# Side-chain substitutions in a minibinder against a Halomonas DUF2726 protein

A leucine projects from a helix of the DUF2726 domain-containing protein of Halomonas, offering a hydrophobic foothold between charged residues and the open edge of a β-strand. This site was the target of a 69-residue minibinder. All structures and binding effects described here were computed, and none was measured.

Target sequence, possibly one domain of the protein: AGLKRARRLPYVRHETLNTDAEQTFAKTLERVVGDRYRLSYKVRMADVIGVRFKRRGKNDKQWWRAFRKISSKHLDVIVSAPHGGHIYLAIELDDSSHARRSRRQRDEFVNQALQDAGVTLVRFRARQFYKAKEVRELLRPYLDLPDPEATAEAV

Starting binder: MIKKKVEYYIKLFKELEVYVTNSSGMVTYKLTDKDGKPITVTFYFDKNGKIVKAEVRENGVVQEYEFKQ

Folding the sequences together gives this model.
Amino acid sequence: AGLKRARRLPYVRHETLNTDAEQTFAKTLERVVGDRYRLSYKVRMADVIGVRFKRRGKNDKQWWRAFRKISSKHLDVIVSAPHGGHIYLAIELDDSSHARRSRRQRDEFVNQALQDAGVTLVRFRARQFYKAKEVRELLRPYLDLPDPEATAEAV
Amino acid sequence: MIKKKVEYYIKLFKELEVYVTNSSGMVTYKLTDKDGKPITVTFYFDKNGKIVKAEVRENGVVQEYEFKQ
């Protein structure tokens, strides 16, 4: 009895990276930041912040416990300089499921960890529509954003 | 005039349901009046990221605005 079929790994593609709500927000955010900043989606939290103390070897349980908490979580959007440069801002898009207890506990951890690590986090509620001008004004303290009335004809 | 700008930003935070957390617990907008003189508006957030106070500094005078949660 030879092998009748190759063993297949148990994985299948997702059709989209972002949900419909996330895509709606991302379109507005891309318009707001233009070429000035890079937007990265679904960024592992451990790639934005790290464990503050050094690992004392392979079996440092405290270090690995801290690392697992941030390696198992993702942030919806990171705003950085082009080519993965300086990290300016983390953005999370909240939906109605954020009222659940387990979701609130996750949000509290993310808020505190980013705050303690010195990364600003801005949370927006998921909506069917966003005005680019309003999003721009809210983000202006953290980013160098041009006036939306400026003409881009010279490009 | 300044009060209307503060109210505009408060309306934006409320309508967009925006919450901000950072190490300072605040954000500052640097504006100018019609004469080109500097004005600053600082919003303060609680631990949950909700706005609780604004301070407007104009010509060395500070005005405070408190908000309902």

Below, residues numbered up to 69 are the binder's, and higher numbers are the target's. In the starting model, the binder's first helix covered that leucine, Leu138, and nearby Glu134. Its first strand paired with the target strand running from Leu121 to Arg125, while its second lay against Pro141 and Tyr142. Each candidate was made from, and compared with, the best design so far, termed the parent sequence.

## Val20 to Ala

Against the starting sequence, the Val20 to Ala variant was predicted to lose on affinity, and it was discarded. In the first strand, Val20 had rested on the target's Val122. Alanine presumably left that hydrophobic contact underfilled, although the variant could not be placed reliably on the target.

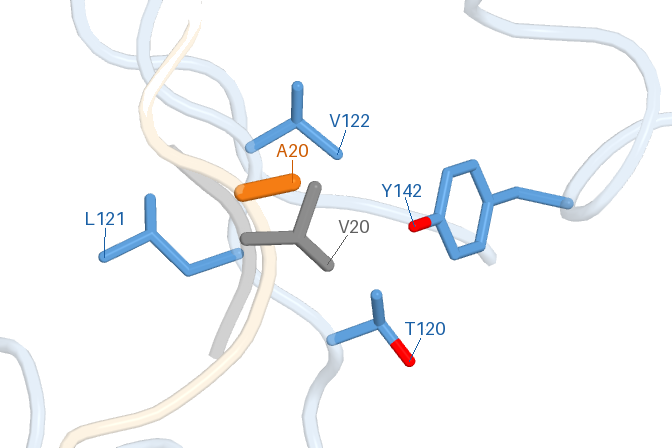
Val20 to Ala near Val122 and Tyr142, with the old side chain gray, the new one orange and target residues blue. Only one of the repeated predictions is pictured each time, with dashes for its possible hydrogen bonds; the description keeps to bonds found in a majority of the models.

## Glu17 to Gly and Leu31 to Glu

The variant combining Glu17 to Gly with Leu31 to Glu probably bound better, by prediction, and became the parent sequence. Loop residue 17 gave up salt bridges to Arg125 and Arg127. On the second strand, Glu31 formed one with Arg140, where leucine had made no lasting contact. Tyr9 also gained a hydrogen bond to Arg140, and Leu16 reached Phe124 and Tyr130. Either the new ion pair or a more pliable loop could have been responsible.

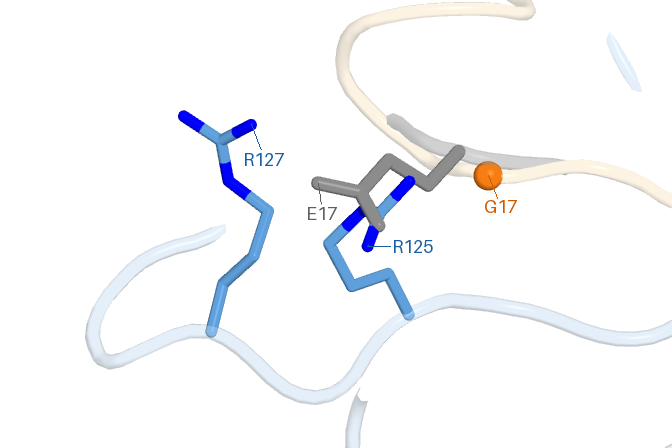
Glu17 to Gly beside Arg125 and Arg127.

## Thr21 to Ile

Once Thr21 was changed to Ile, the binder was expected to grip the target more tightly, and the substitution was retained. Isoleucine preserved threonine's backbone pairing with Leu121 and added side-chain packing against Asn111, Gln115 and Leu121. Both residues are β-branched and suit a strand, so the gain plausibly came from the larger nonpolar surface.

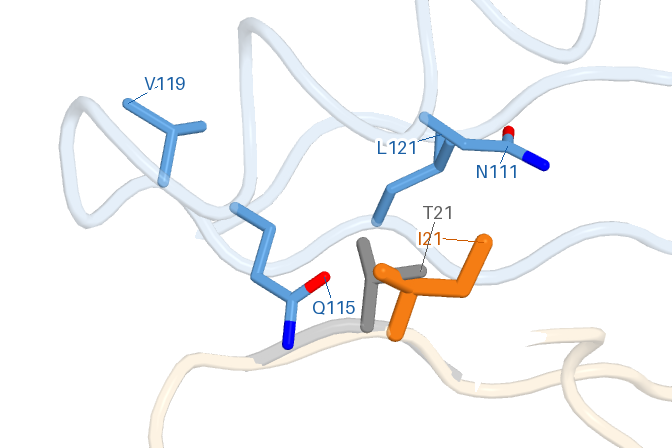
Thr21 to Ile among Asn111, Gln115 and Leu121.

## Val18 to Leu

Between Val18 to Leu and the parent sequence, the predicted binding advantage went to the parent, which was kept. Valine had fitted against Phe124 and Leu138, and leucine touched both as well as Val122. The added contact did not help, perhaps because this strand position preferred a compact, β-branched side chain.

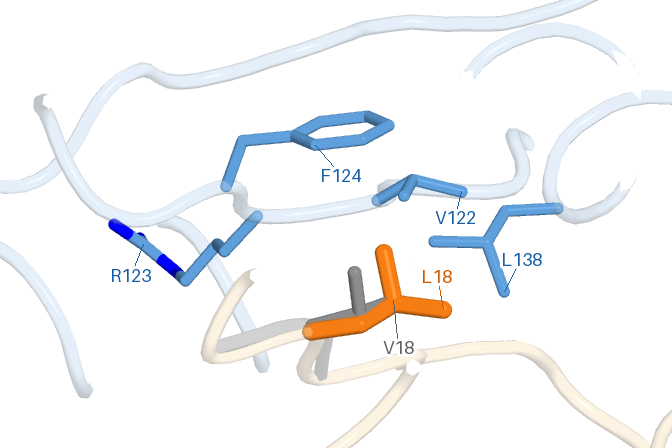
Val18 to Leu with Val122, Phe124 and Leu138.

## Asn22 to His

Against the parent sequence, the Asn22 to His variant lost heavily on predicted affinity and was rejected. Histidine kept this loop residue's backbone hydrogen bond to Gln115 and its packing on Thr120, even adding a hydrogen bond to the latter. However, the backbones of Lys14 and Glu15 lost their bonds to Arg125, suggesting that accommodating the ring disturbed the far end of the strand pairing.

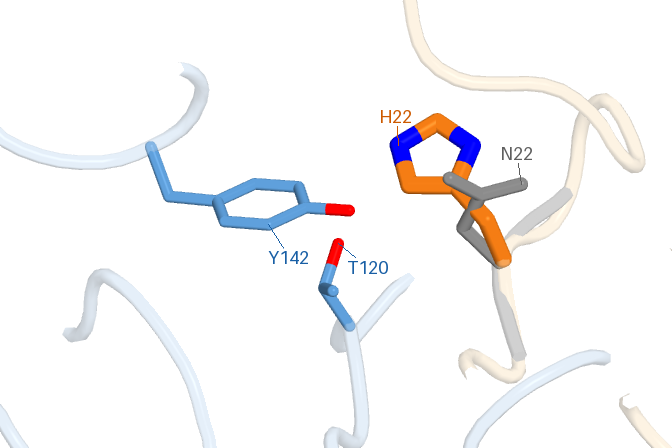
Asn22 to His near Thr120 and Tyr142.

## Tyr19 to Thr

The Tyr19 to Thr variant was modelled as the likely better binder and replaced the parent sequence. Tyrosine's packing against Arg123 disappeared, while the backbone pairing with that residue survived. The contacts did not explain the gain, although threonine's strong preference for β-strands may have steadied the pairing.

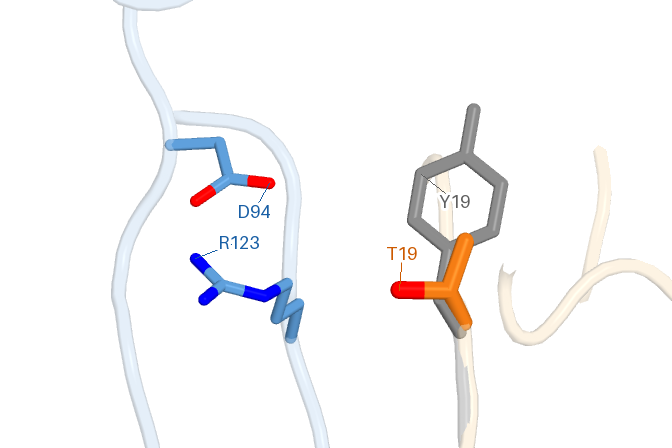
Tyr19 to Thr near Arg123 and Asp94.

## Glu15 to Lys

With Glu15 changed to Lys, the binder was expected to hold the target about as tightly as before, so the parent sequence stood. Near the end of the helix, lysine turned an unfavorable approach to Glu134 into a salt bridge but came close to the positive Lys131. These effects may have cancelled, and the backbone bonds to Arg125 and Arg127 persisted.

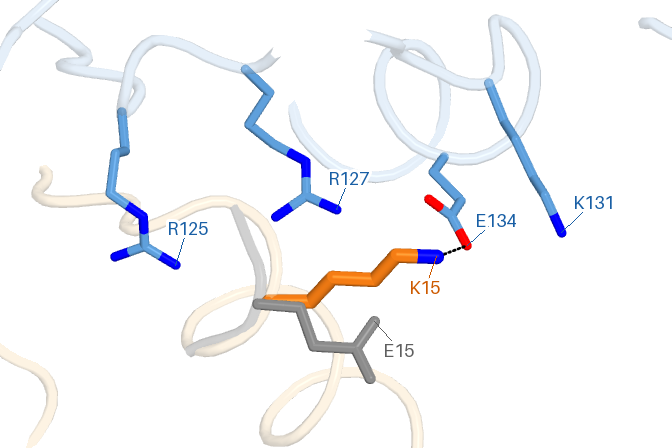
Glu15 to Lys among Arg125, Arg127, Lys131 and Glu134.

## Asn22 to Ala and Ser23 to Pro

For Asn22 to Ala with Ser23 to Pro, the computed binding advantage lay with the variant, and both substitutions were carried forward. Alanine maintained the backbone bond to Gln115 but no longer leaned on Thr120. Whereas serine had only grazed Gln115, proline settled against Gly118, Val119 and Thr120. Its ring may have both covered this target loop and stiffened the binder's own, though the two substitutions were not separated here.

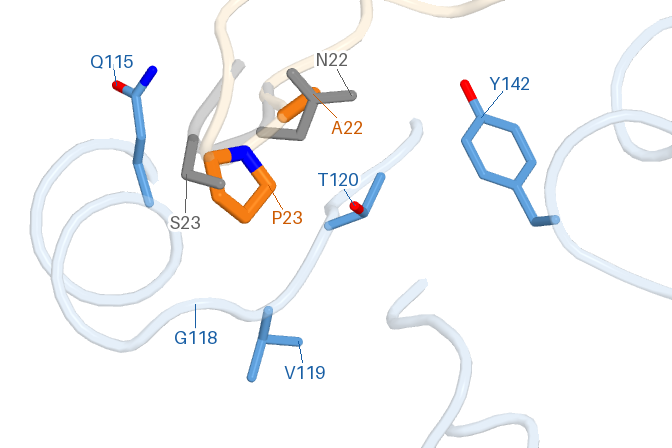
Asn22 to Ala and Ser23 to Pro beside Gln115, Gly118, Val119 and Thr120.

## Glu15 to Leu and Tyr29 to Asp

Against the parent sequence, the variant carrying Glu15 to Leu and Tyr29 to Asp was predicted to lose much affinity, and it was dropped. Leu15 kept the backbone bond to Arg127 but not that to Arg125. On the second strand, Asp29 still touched Pro141 but lacked tyrosine's hydrogen bonds to the backbone of Glu137 and Leu138. Since position 15 had tolerated a charge reversal, the tyrosine seemed the likelier source of the loss.

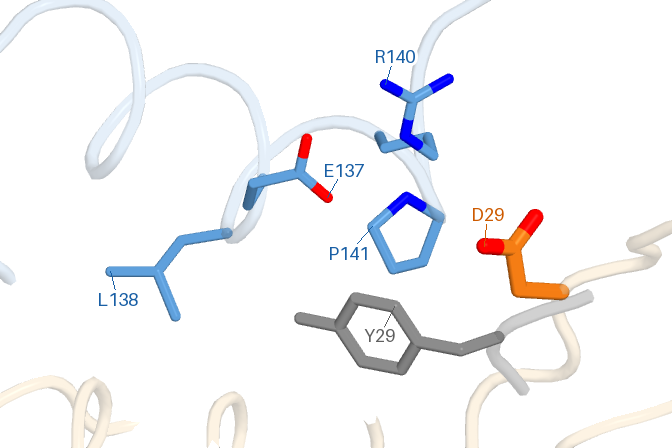
Tyr29 to Asp near Glu137, Leu138, Arg140 and Pro141.

## Pro23 to Tyr and Tyr29 to Leu

The Pro23 to Tyr, Tyr29 to Leu variant probably bound far worse, according to the prediction, and was set aside. Of proline's partners, Tyr23 retained only Gly118. Leu29 lay against Arg140 and Pro141 but had no hydroxyl with which to bond to the target backbone. Leu16 also slipped from Phe124 and Glu134, and either substitution could have contributed.

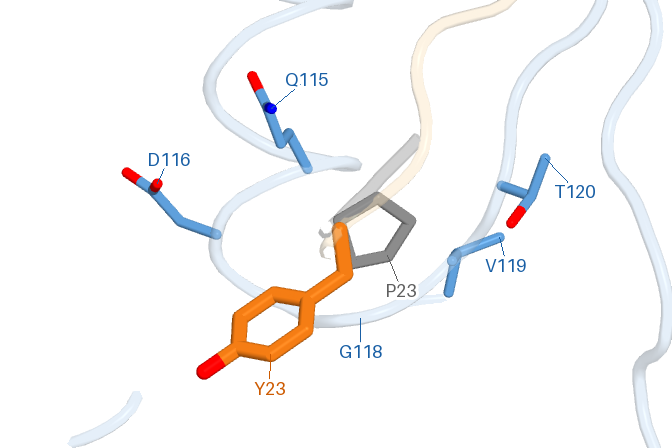
Pro23 to Tyr beside Gly118, Val119 and Thr120.

## Leu12 to Arg and Ile21 to Glu

Once Leu12 became Arg and Ile21 became Glu, the expected grip was far looser, and neither substitution was kept. Leu12 had covered Glu134 and Leu138 from the helix, and Ile21 had packed against Asn111, Gln115 and Leu121. Placing charges at two nonpolar contacts was plausibly costly, but the variant yielded no dependable bound structure to confirm this.

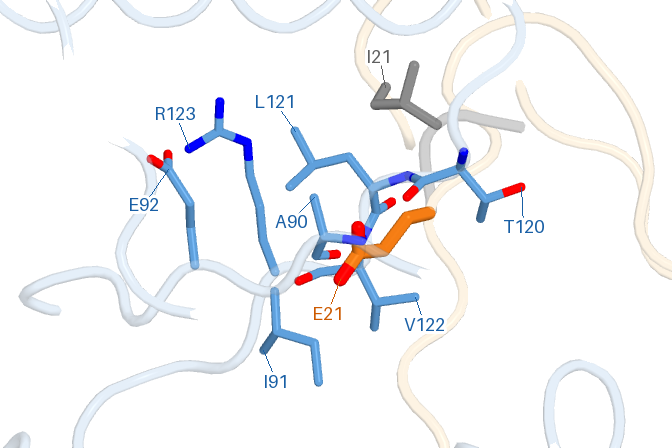
Ile21 to Glu, overlaid on the parent's pose, near Thr120, Leu121 and Val122.

## Pro23 to Trp and Glu31 to Gln

Pro23 to Trp with Glu31 to Gln left a large predicted binding advantage to the parent sequence, which remained in place. Tryptophan touched Gly118 and made a backbone bond to Thr120, but lost proline's packing on Val119 and Thr120. Neutral Gln31 escaped the repulsion from Glu137 yet forfeited the salt bridge to Arg140, and Tyr9 and Lys30 lost their bonds to that arginine too. Both sites may therefore have weakened.

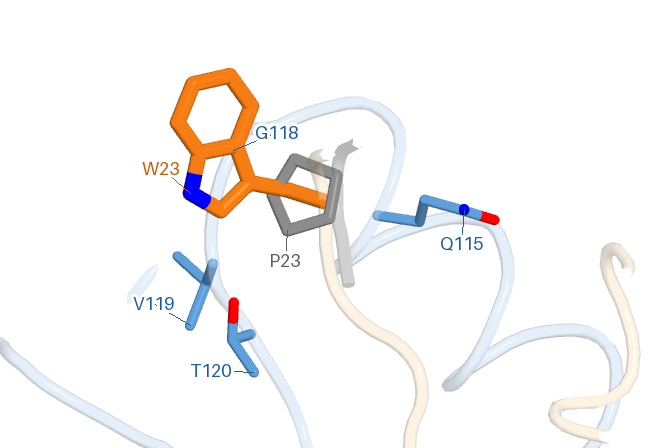
Pro23 to Trp near Gln115, Gly118, Val119 and Thr120.

## Thr19 to Tyr

Against the parent sequence, the Thr19 to Tyr reversion lost substantially on computed affinity, so threonine stayed. Both residues paired with the backbone of Arg123, leaving the contacts uninformative. The result nevertheless agreed with the earlier exchange in the opposite direction, supporting a preference for the small β-branched residue.

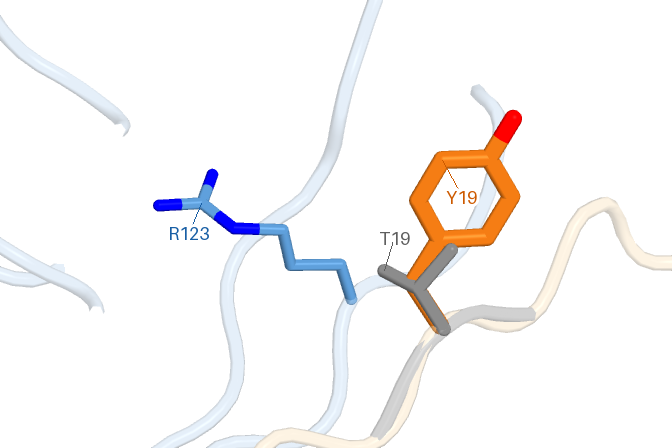
Thr19 to Tyr beside Arg123.

## Leu16 to Arg and Gly17 to Gln

The variant with Leu16 to Arg and Gly17 to Gln was predicted to bind worse and was not pursued. At the helix end, Leu16 had packed against Phe124, Arg127, Glu134 and Leu138 while pairing with the Arg125 backbone. Arginine exchanged all this for a salt bridge to Glu134 and an unfavorable approach to Arg127. Gln17 gained packing on Arg125, apparently too little to compensate.

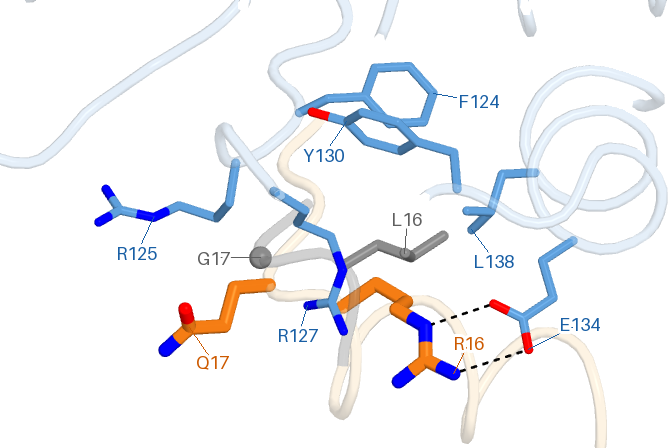
Leu16 to Arg and Gly17 to Gln among Phe124, Arg125, Arg127, Glu134 and Leu138.

## Leu12 to Met and Leu16 to Glu

After Leu12 to Met and Leu16 to Glu, the binder was expected to grip more loosely, and the parent sequence was retained. Methionine held Leu138 but not Glu134. Glu16 merely brushed Arg125, and neighboring Glu15 lost its backbone bonds to Arg125 and Arg127. Either charge at position 16 had thus accompanied a loss, consistent with a need for hydrophobic packing, although neither was tested alone.

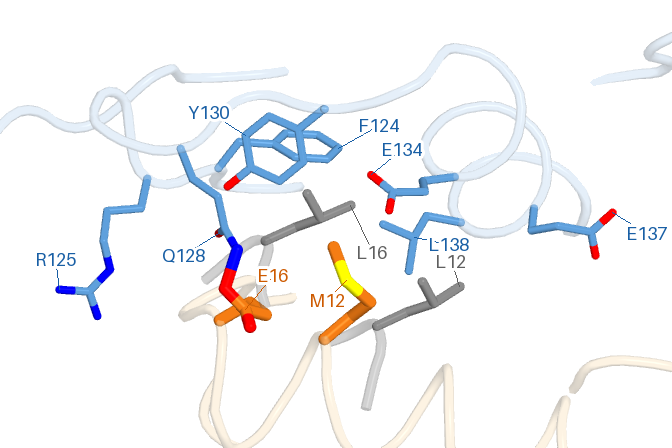
Leu12 to Met and Leu16 to Glu near Phe124, Arg125, Glu134 and Leu138.

## Glu15 to Lys and Pro23 to Ser

When Glu15 to Lys was combined with Pro23 to Ser, the modelled binding advantage stayed with the parent sequence, and the variant was discarded. Lysine again bridged to Glu134 while approaching Lys131. Serine gave up the packing on Gly118, Val119 and Thr120 and only skimmed Gln115. Because Lys15 alone had made little difference, removal of the proline was the probable cause.

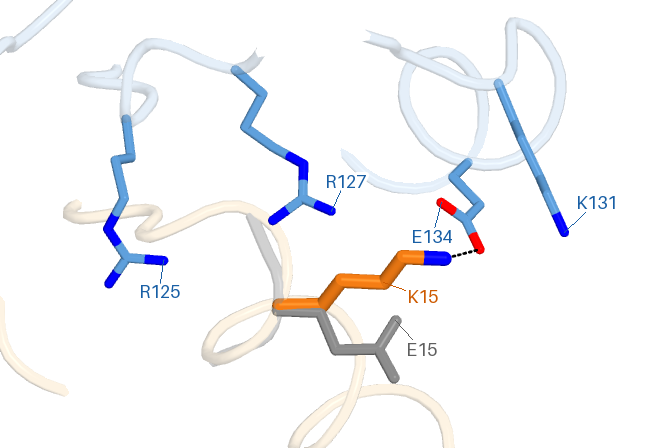
Glu15 to Lys with Arg125, Arg127, Lys131 and Glu134.

## Val18 to Gln and Ile21 to Tyr

Against the parent sequence, the Val18 to Gln, Ile21 to Tyr variant lost on predicted affinity and was abandoned. Gln18 traded Phe124 for Val122 and brought a polar amide against Leu138. Tyr21 gained a hydrogen bond to Asn111 and packing on Arg123 but left Gln115. Both substitutions removed β-branched hydrophobic residues from the pairing strand, and their costs could not be separated.

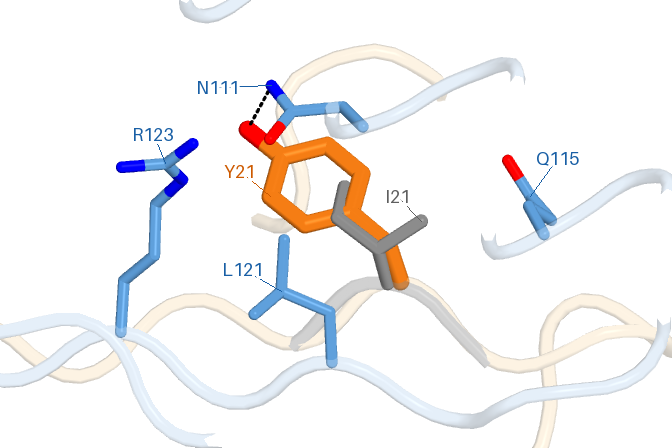
Ile21 to Tyr among Asn111, Gln115, Leu121 and Arg123.

## Phe13 to Leu

The Phe13 to Leu variant probably bound about equally well in the computation, and the parent sequence was kept. Either side chain reached Leu138 from the helix. Tyr9 exchanged its bond to Arg140 for packing on Glu137 and Leu138, while Glu15 lost its backbone bond to Arg125. An aromatic ring therefore seemed dispensable at position 13.

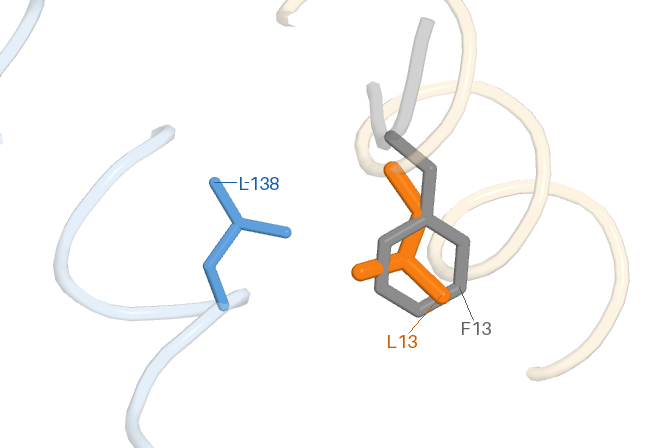
Phe13 to Leu against Leu138.

## Tyr9 to Phe

Once Tyr9 was replaced by Phe, the binder was expected to hold the target more loosely, so tyrosine was retained. Removing the hydroxyl from this helix residue abolished its hydrogen bond to Arg140 and left the ring against Glu137, while Val18 lost contact with Leu138. The hydroxyl appeared useful, although the preceding candidate had lost the same bond without evident cost, so altered packing may also have mattered.

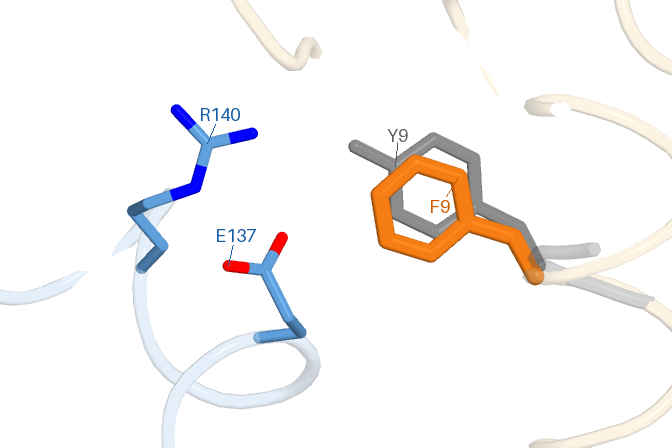
Tyr9 to Phe near Glu137 and Arg140.

## The resulting design and the preferences of the site

The best design carried Gly17, Thr19, Ile21, Ala22, Pro23 and Glu31. It was predicted to bind far better than the starting sequence, with a confidently modelled interface.

Final binder: MIKKKVEYYIKLFKELGVTVIAPSGMVTYKETDKDGKPITVTFYFDKNGKIVKAEVRENGVVQEYEFKQ

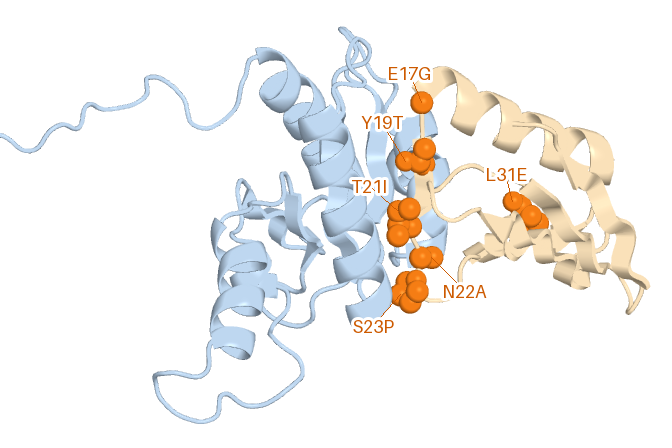
The final complex, with the target pale blue, the binder pale orange and side chains that differ from the start as orange spheres.

The predictions favored a binder that paired with the target's Leu121 to Arg125 strand through β-branched residues: Val18 against Phe124 and Leu138, Thr19 opposite Arg123, Val20 near Val122, and Ile21 against Asn111, Gln115 and Leu121. In the following loop, they favored a small residue at 22 and proline at 23 against Gly118 to Thr120.

Around Leu138, the preferred side chains were hydrophobic, with leucine at 12 and 16 and either phenylalanine or leucine at 13. Polar contacts were favored toward Glu137 and Arg140, through Tyr9, Tyr29 and Glu31, although the latter two were altered only alongside other substitutions. Position 15 accepted either charge, and glycine sufficed at 17.

The models argued against charges at 12, 16 or 21, rings at 19 or 22, aromatic residues at 23, and lengthening Val18 or trimming Val20. An added salt bridge or hydrogen bond was not enough to improve predicted binding when it came at the expense of hydrophobic packing or backbone pairing.